Reading the interface between a minibinder and a ferredoxin

The target, a 2Fe-2S ferredoxin from Mucilaginibacter pineti: MINITIQNIEEETAVLDVQQFEGHSLMEALKSSGYDLLAACGGMALCASCRIEIEKGIGALAEPFGQELDTLDVLPDAAISSRLSCQLKVNQEMDGMHIRIPKS

The starting design, an 84-residue minibinder: DEARVRRFKRRLQYRLARAATKDEPVEVRLEEEEDGLTATGTARLVVIDGVTYARIEITIVYTDDDGERRTFRDETLLENTVVN

Structure prediction before any mutation:
């Protein structure tokens, strides 16, 4: 069981079990569950349309590298908590993580 | 080059935060070198008013474009990443 707490753009929260997406991207899990994430580049980390903010559980995630770092670095409002959900692979360490889907 | 230092700092912050939450240590230390940047960092779990944080301290030493040795220091509190 991999339960993630998600705050959507309307500030509503829900708990989602994403275990069926283990080994797949968190972006895929969110889109499959009805969250509106635009992945204009198809999950290649070339754009920031899949950006999320980590509210709790940041230490459970591998560091950003490569294209994800480059994309985050050009975003003027990216925080240390900002990640691209297409670059995050669902795994057991994400259980209990809290994320927010930003309006922009 | 602020961008180089900022990117290096961001990567090290995540590494330190992850190591601190996994190992339950009093203090986690790392040393890294990349592209002329040399960093030392520590992370320690601290409790402030009942909230657990990772206190992350990073020092980065490098030679700037003018050939001068520079030292960048940063201290950040990240809320605990371990789920109860």
């Amino acid at each position: 069981m991999i339960n993630i707490t998600i705050q959507n753009i309307e500030e509503e929260t829900a708990v989602l079990d994403v275990q069926q997406f283990e080994g797949h991207s968190l972006m895929e899990a969110l889109k499959s569950s009805g969250y509106d994430l635009l992945a204009a580049c198809g999950g290649m980390a070339l754009c920031a349309s899949c950006r999320i903010e980590i509210e709790k559980g940041i230490g459970a995630l591998a560091e950003p590298f490569g294209q994800e770092l480059d994309t985050l670095d050009v975003l003027p409002d990216a925080a240390i908590s900002s990640r691209l959900s297409c670059q995050l692979k669902v795994n057991q360490e994400m259980d209990g993580m809290h994320i927010r889907i930003p309006k922009s | 080059d602020e961008a180089r230092v900022r990117r290096f700092k961001r990567r090290l912050q995540y590494r330190l935060a992850r190591a601190a939450t996994k190992d339950e240590p009093v203090e986690v230390r790392l040393e890294e070198e990349e592209d002329g940047l040399t960093a030392t960092g520590t992370a320690r779990l601290v409790v402030i008013d009942g909230v657990t944080y990772a206190r992350i301290e990073i020092t980065i030493v490098y030679t700037d474009d003018d050939g001068e040795r520079r030292t960048f220091r940063d201290e950040t509190l990240l809320e605990n990443t371990v789920v109860n």

The site combines acidic target residues (E63, D70, D73, E93), nonpolar ones (I58, P64, L69, I80) and a stretch of backbone around G57 and G59. The binder approaches with its arginine-rich first helix, and its C-terminal tail lies nearby.

All structures and outcomes here are computed, with each mutation's effect inferred from a predicted interface and never measured. Each round mutates the working design, meaning the best so far, and is compared with it.

Round 1 tries R7K+R11S+R18W in the first helix. R7 forms a salt bridge with target D70, R7 and R11 lean on target L69, R11 also meets target E63, and R18 touches target G59. Could these mutations give a tighter hold?

Prediction: No, a looser hold. The variant cannot be placed reliably on the target. Losing positive charge beside an acidic surface may contribute, but no mutation can be singled out.

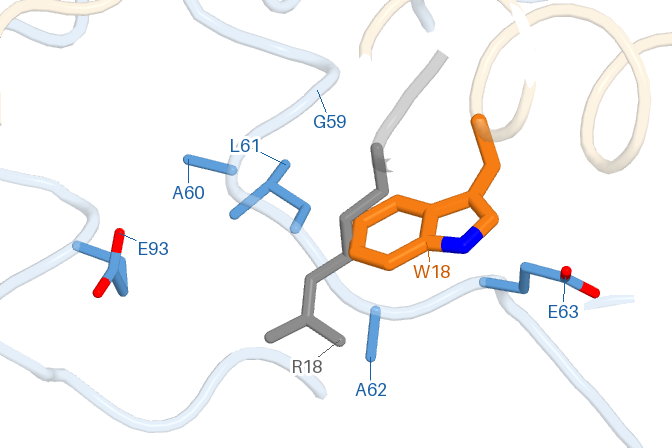
R18W near target G59, E63 and E93, with the old side chain gray, the new one orange and target residues blue. Dashes in these pictures mark polar contacts in a single prediction; a bond that most other predictions lack is treated as absent in the text.

Round 2 tries T81Y in the tail, where threonine grazes target G57, I58 and G59. Does binding go down?

Prediction: No, it holds about steady. With no dependable pose, there is no telling what the tyrosine touches. The starting design is retained.

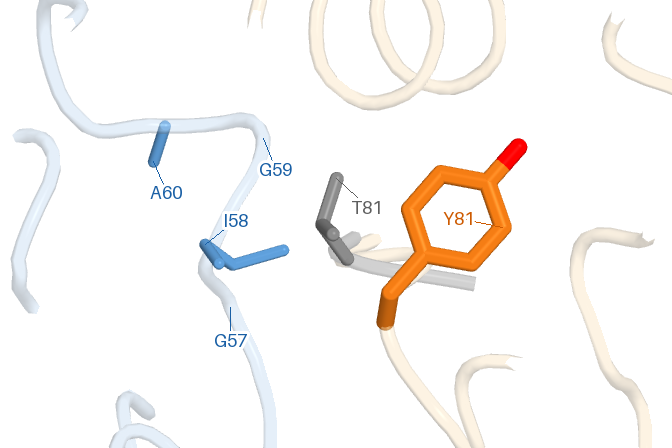
T81Y beside target G57, I58, G59 and A60.

Round 3 tries R15Y+T81V+V83I. R15, in the helix, pairs with target E63. In the tail, T81 brushes target G57 to G59 and V83 has no lasting contact. Does this make a better binder?

Prediction: No, a worse one. No clear pose emerges. Tyrosine cannot replace the salt bridge to E63, which is a plausible cost.

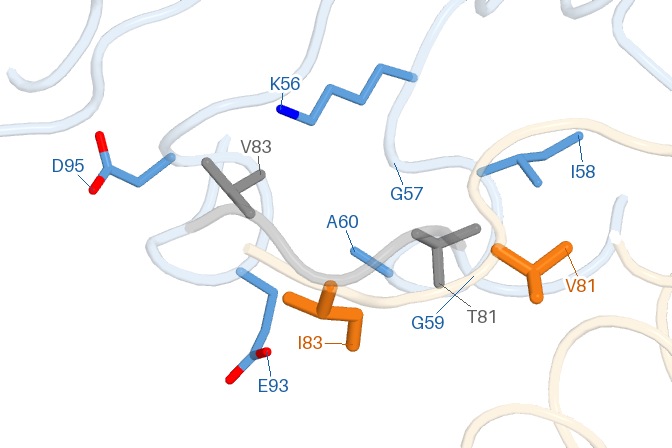
T81V and V83I near target G57, I58, G59 and E93.

Round 4 tries A17N+R18Y. Both helix residues face target G59, A17 only just reaching it and R18 resting against it. What happens to complex formation?

Prediction: It is disfavoured. The binder's placement is uncertain, so contacts offer no explanation. Both aromatic replacements of R18 so far accompany a setback, though neither is tested alone.

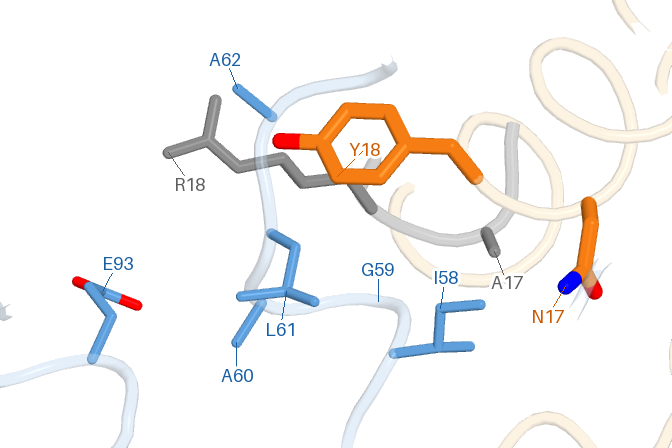
R18Y and A17N near target I58, G59, A60 and E93.

Round 5 tries N80Y+V83I in the tail. Binder N80 skims target K56, and V83 has no regular partner. Should we worry about binding?

Prediction: No, binding should improve, and both mutations enter the working design. Binder I83 sits against target I58 and forms backbone hydrogen bonds with I58 and G59, while binder V82 gains similar bonds to target G57 and I58. Y80 makes no persistent contact. The gain probably comes from the tail settling along the target's backbone. V83I also appears in the losing round 3, so it guarantees nothing by itself.

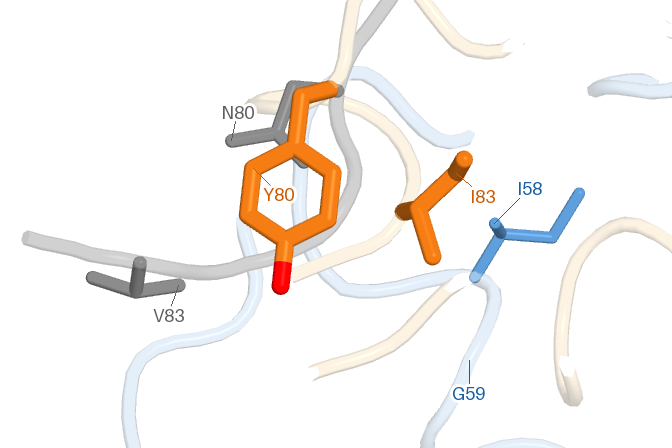
V83I and N80Y with target I58 and G59.

Round 6 tries R6H+R10M+R15H along the helix. R6 and R15 form salt bridges with target D73 and E63, respectively. R10 lies against target L69 and L72 and hydrogen-bonds to the backbone of target A79. Could this boost binding?

Prediction: No, it likely reduces binding sharply. No trustworthy pose remains. Methionine is neutral and histidine mostly so, which suggests that the helix loses much of its attraction to the acidic site.

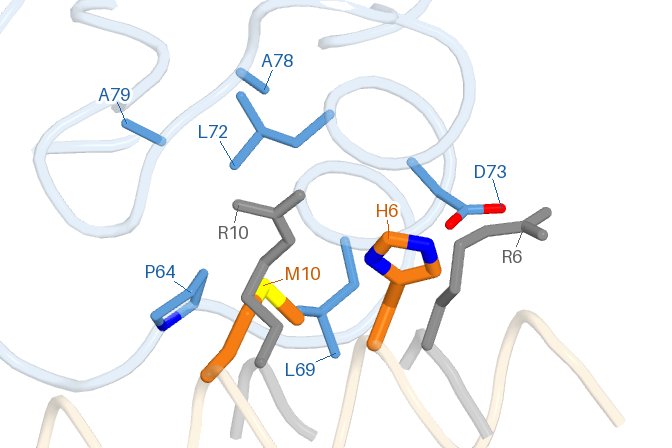
R10M and R6H near target L69, L72, D73 and A79.

Round 7 tries R7E+R10K+I83E. In the helix, R7 pairs with target D70 and R10 reaches the backbone of target A79. In the tail, I83 lies along target I58 and G59. With these changes, does binding fall?

Prediction: Yes, it drops steeply. The model finds no convincing arrangement. Glutamate at position 7 may repel D70, and another at position 83 would put charge beside nonpolar I58.

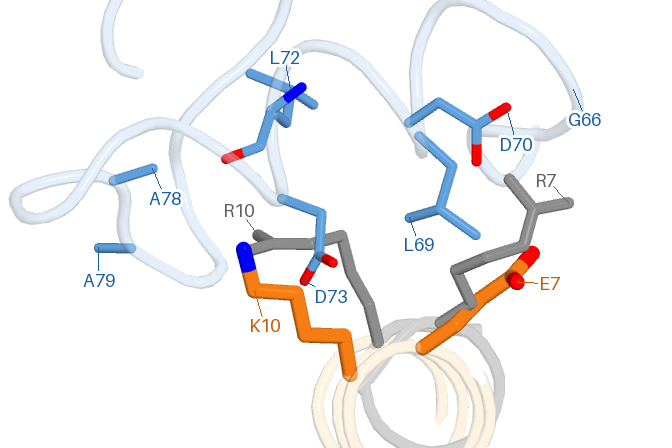
R10K and R7E near target L69, D70, D73 and A79.

Round 8 tries R6G+Y14R+I83V. R6 pairs with target D73, helix residue Y14 nestles among target I58, E63, P64 and R83, and binder I83 touches target I58. Is the result a better binder?

Prediction: No, a far worse one. The pose is unresolved, leaving several suspects: glycine removes a salt bridge and may loosen the helix, arginine at position 14 may repel target R83, and valine undoes part of round 5.

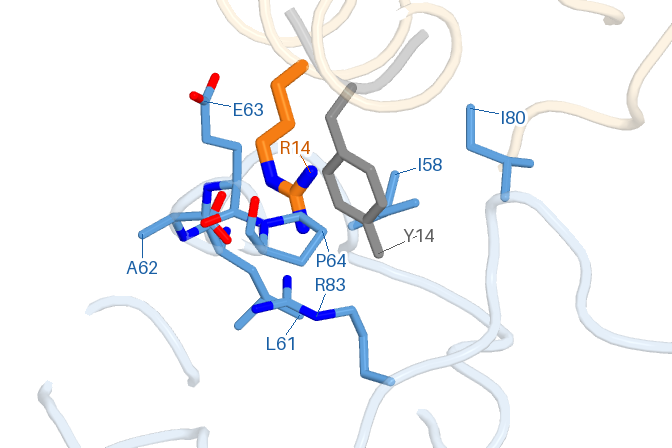
Y14R among target I58, E63, P64, I80 and R83.

Round 9 tries Q13F+T21S+K22R. Q13, in the helix, rests on target I80. T21 at the helix end and K22 in the next loop have no stable contacts. How does complex formation respond?

Prediction: It is favoured, and all three mutations carry forward. F13 meets target I80, and S21 touches target G59 and hydrogen-bonds to its backbone. R22 has no steady partner here. Binder R18 gains a salt bridge to target E93, and R10 adds contacts with target P64 and I80. A more nonpolar partner for I80 and the serine's hydrogen bond may both help.

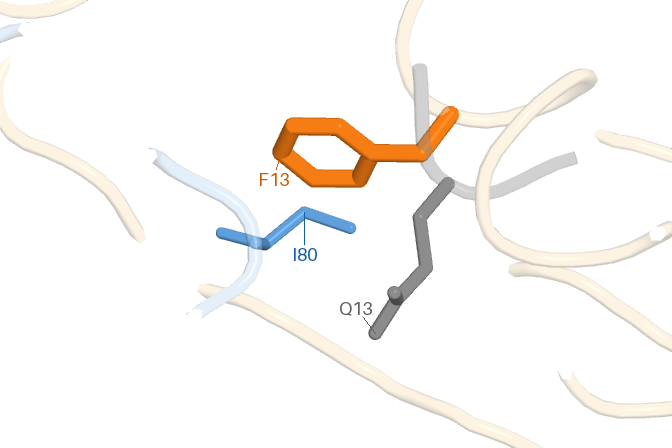
Q13F beside target I80.

Round 10 tries R11M+R22E. Helix residue R11 lies against target E63, while loop residue R22 holds nothing consistently. Could this tighten the hold?

Prediction: No, the hold loosens. M11 contacts target L69 instead, E22 finds no partner, and binder R6 loses its salt bridge to target D73, though it gains a bond to that residue's backbone. A less positive binder probably suits this surface less well.

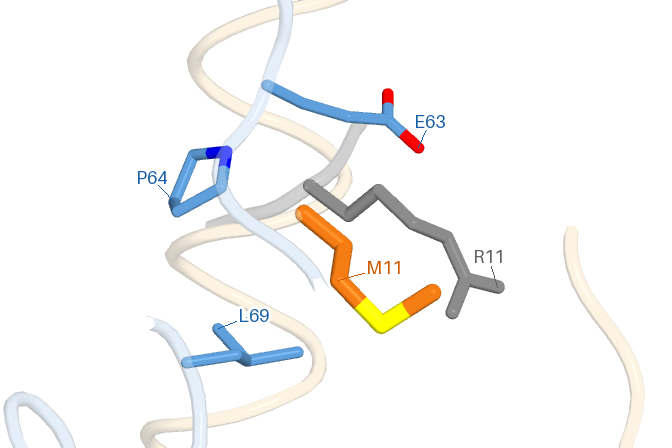
R11M near target E63, P64 and L69.

Round 11 tries K9W+Y80I. Neither K9 in the helix nor Y80 in the tail keeps regular contact with the target. Is there reason to fear for binding?

Prediction: No, it should strengthen, and both mutations are kept. W9 joins F13 against target I80, while the binder's own I80 has no steady contact. Covering more of the target's isoleucine with an aromatic ring is the likeliest explanation, although the mutations are not tested separately.

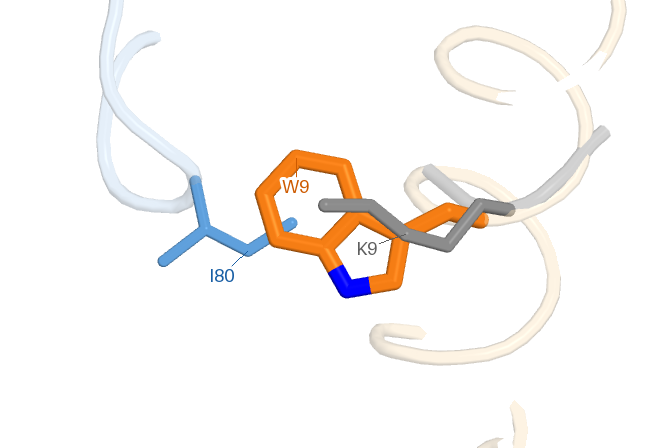
K9W beside target I80.

Round 12 tries A3M+R10L in the helix. A3 just reaches target D73. R10 touches target L69 and I80 and donates a hydrogen bond to the backbone of target A79. Might these changes boost binding?

Prediction: No, they likely reduce it. M3 rests on D73, and L10 on target P64 and I80, but leucine cannot supply that hydrogen bond. Binder R11 and R15 also lose packing against target L69 and E63, respectively. Nonpolar contact seems a poor substitute for arginine's reach and polar tip.

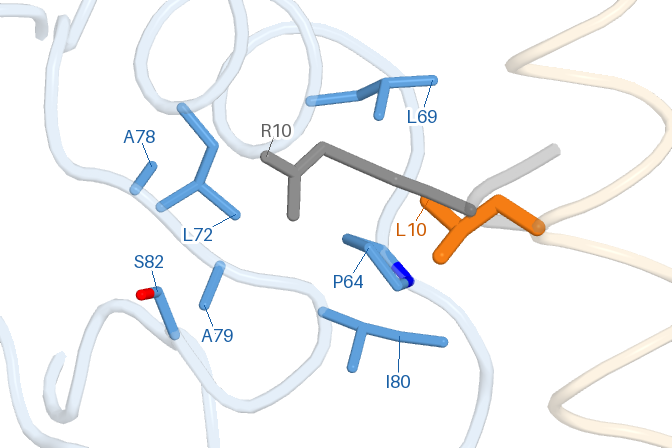
R10L near target P64, L69, A79 and I80.

Round 13 tries R6L+Y14I+R18Y. R6 pairs with target D73, and R18 with target E93 and the backbone of target A60. Y14 sits among target I58, L61, E63, P64, I80 and R83, hydrogen-bonding to the I80 backbone. Does binding decline?

Prediction: Yes, it falls a long way. The pose shifts, L6 has no lasting contact, and I14 retains only target E63, P64 and I80. Y18 takes over several former partners of Y14, while binder W9 loses target I80 and R10 loses target L69 and A79. The new tyrosine may pull the helix out of register by filling the vacated space.

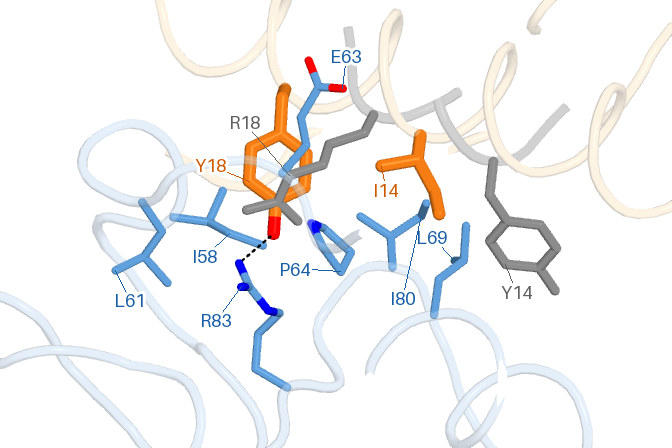
Y14I and R18Y among target I58, L61, E63, P64, I80 and R83.

Round 14 tries Y14E+R15Q+A17L. Y14 occupies the pocket just described, R15 pairs with target E63, and A17 grazes target I58 and G59. Do these mutations improve the binder?

Prediction: No, they make it much worse. No reliable pose is found. Glutamate would bring negative charge into a partly nonpolar pocket beside E63, just as glutamine removes the neighbouring salt bridge, and both may hurt.

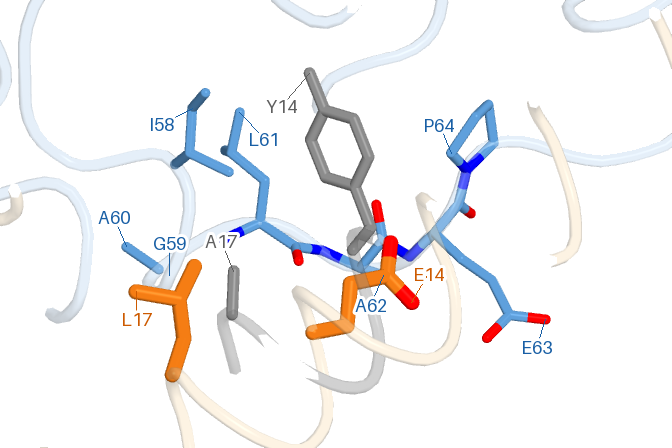
Y14E and A17L near target I58, G59, E63 and P64.

Round 15 tries Y14W+E57R+T63I. Y14 fills the same pocket, while binder E57 and T63, on the third strand, have no sustained target contact. What is the effect on complex formation?

Prediction: It is strongly disfavoured. Yet W14 keeps most of tyrosine's neighbours and the hydrogen bond to target I80. Binder R11 loses target L69 and F13 loses target I58, while R6 and R10 gain interactions with target D73. These modest changes do not explain so large a drop. The bigger ring may fit poorly, or the strand mutations may disturb the fold.

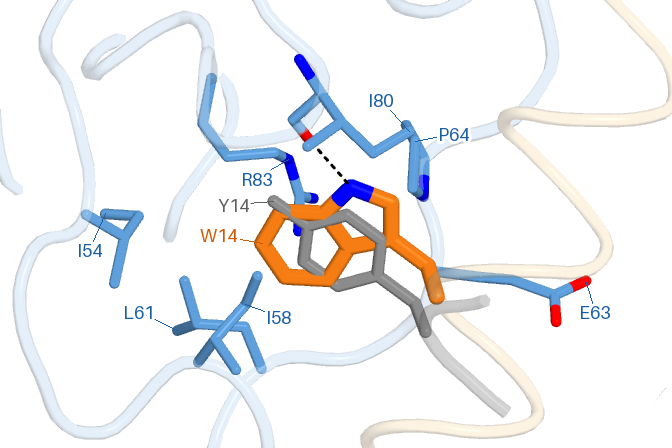
Y14W among target I58, L61, E63, P64, I80 and R83.

Round 16 tries L78V on the fourth strand, where leucine leans on target I58. Could a smaller side chain give a firmer hold?

Prediction: Yes, a firmer hold, and L78V joins the working design. V78 still touches I58, and neighbouring binder E79 gains a backbone hydrogen bond with target G57. Valine is shorter and well suited to strands, so it may let the backbones approach more closely.

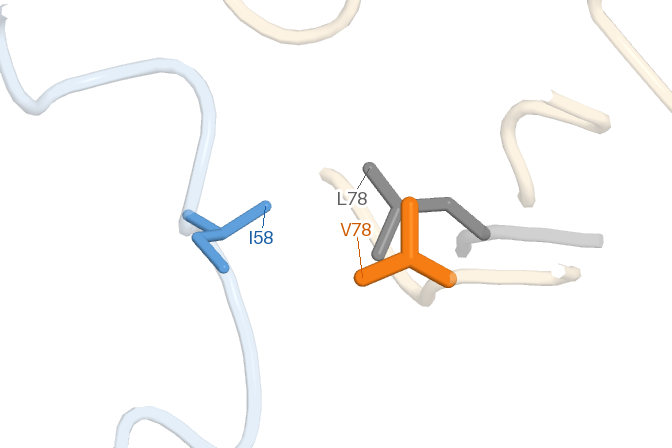
L78V beside target I58.

Round 17 tries N84Q at the binder's C terminus, where asparagine has no settled contact. Should this worry us?

Prediction: No, it seems to leave binding alone. Glutamine finds no steady partner either, which probably explains the indifference. The working design keeps N84.

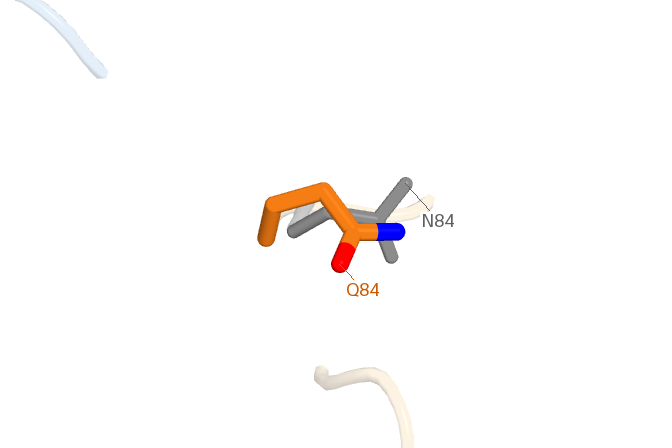
N84Q, with no target residue near enough to be drawn.

Round 18 tries R22Y+E79Q+I83S. Loop residue R22 now forms a salt bridge with target E93. Strand residue E79 forms one with target K56, alongside its backbone bond to target G57, and tail residue I83 rests on target A60 and E93. Could this set strengthen binding?

Prediction: No, it likely weakens it. Y22 only brushes the target, Q79 keeps the backbone bond but loses the salt bridge, and S83 makes no lasting contact. Binder R10 also loses target L69 and A79, although it gains a salt bridge to target D73. The lost charge pairs and tail packing probably share the cost.

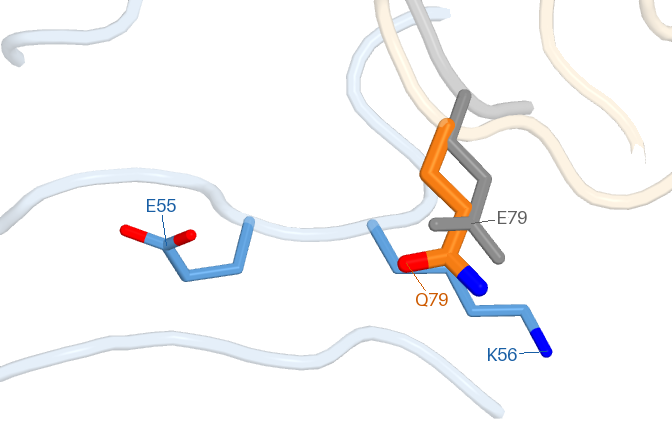
E79Q near target E55 and K56.

The best design is the one from round 16, carrying K9W+Q13F+T21S+K22R+L78V+N80I+V83I relative to the start. It is predicted to bind far better than the starting design, and its interface is modelled with confidence.

Its sequence: DEARVRRFWRRLFYRLARAASRDEPVEVRLEEEEDGLTATGTARLVVIDGVTYARIEITIVYTDDDGERRTFRDETLVEITVIN

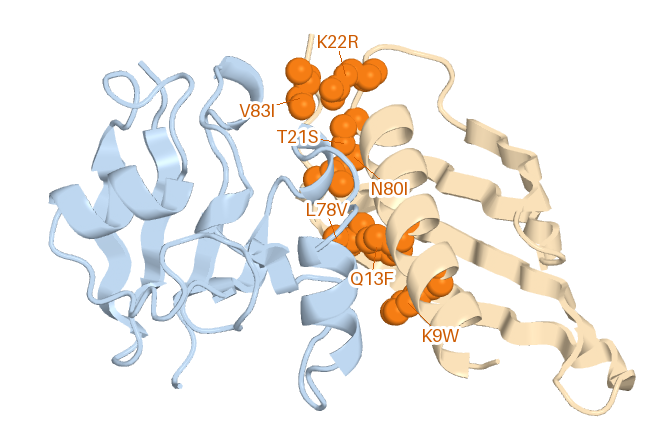
The whole final complex, with the target pale blue, the binder pale orange and side chains that differ from the start as orange spheres.

The predictions favour a positively charged helix with an aromatic centre. Binder R6, R7 and R15 pair with target D73, D70 and E63, respectively, while R18 and loop residue R22 pair with target E93. Binder R10 and R11 lay their long side chains against target L69, and R10 also bonds to the backbone of target A79. Tyrosine suits position 14, where it combines packing with a hydrogen bond, and aromatic rings at positions 9 and 13 cover target I80.

Along target K56 to A60, the predictions favour a close fit: serine at binder position 21, compact valine at 78, glutamate at 79 opposite K56, and nonpolar isoleucine at 83. They argue against stripping arginines from the helix, adding acids opposite the acidic surface, replacing Y14 or making position 83 polar. Most of these preferences come from combined mutations, and L78V is the only predicted gain isolated to a single change.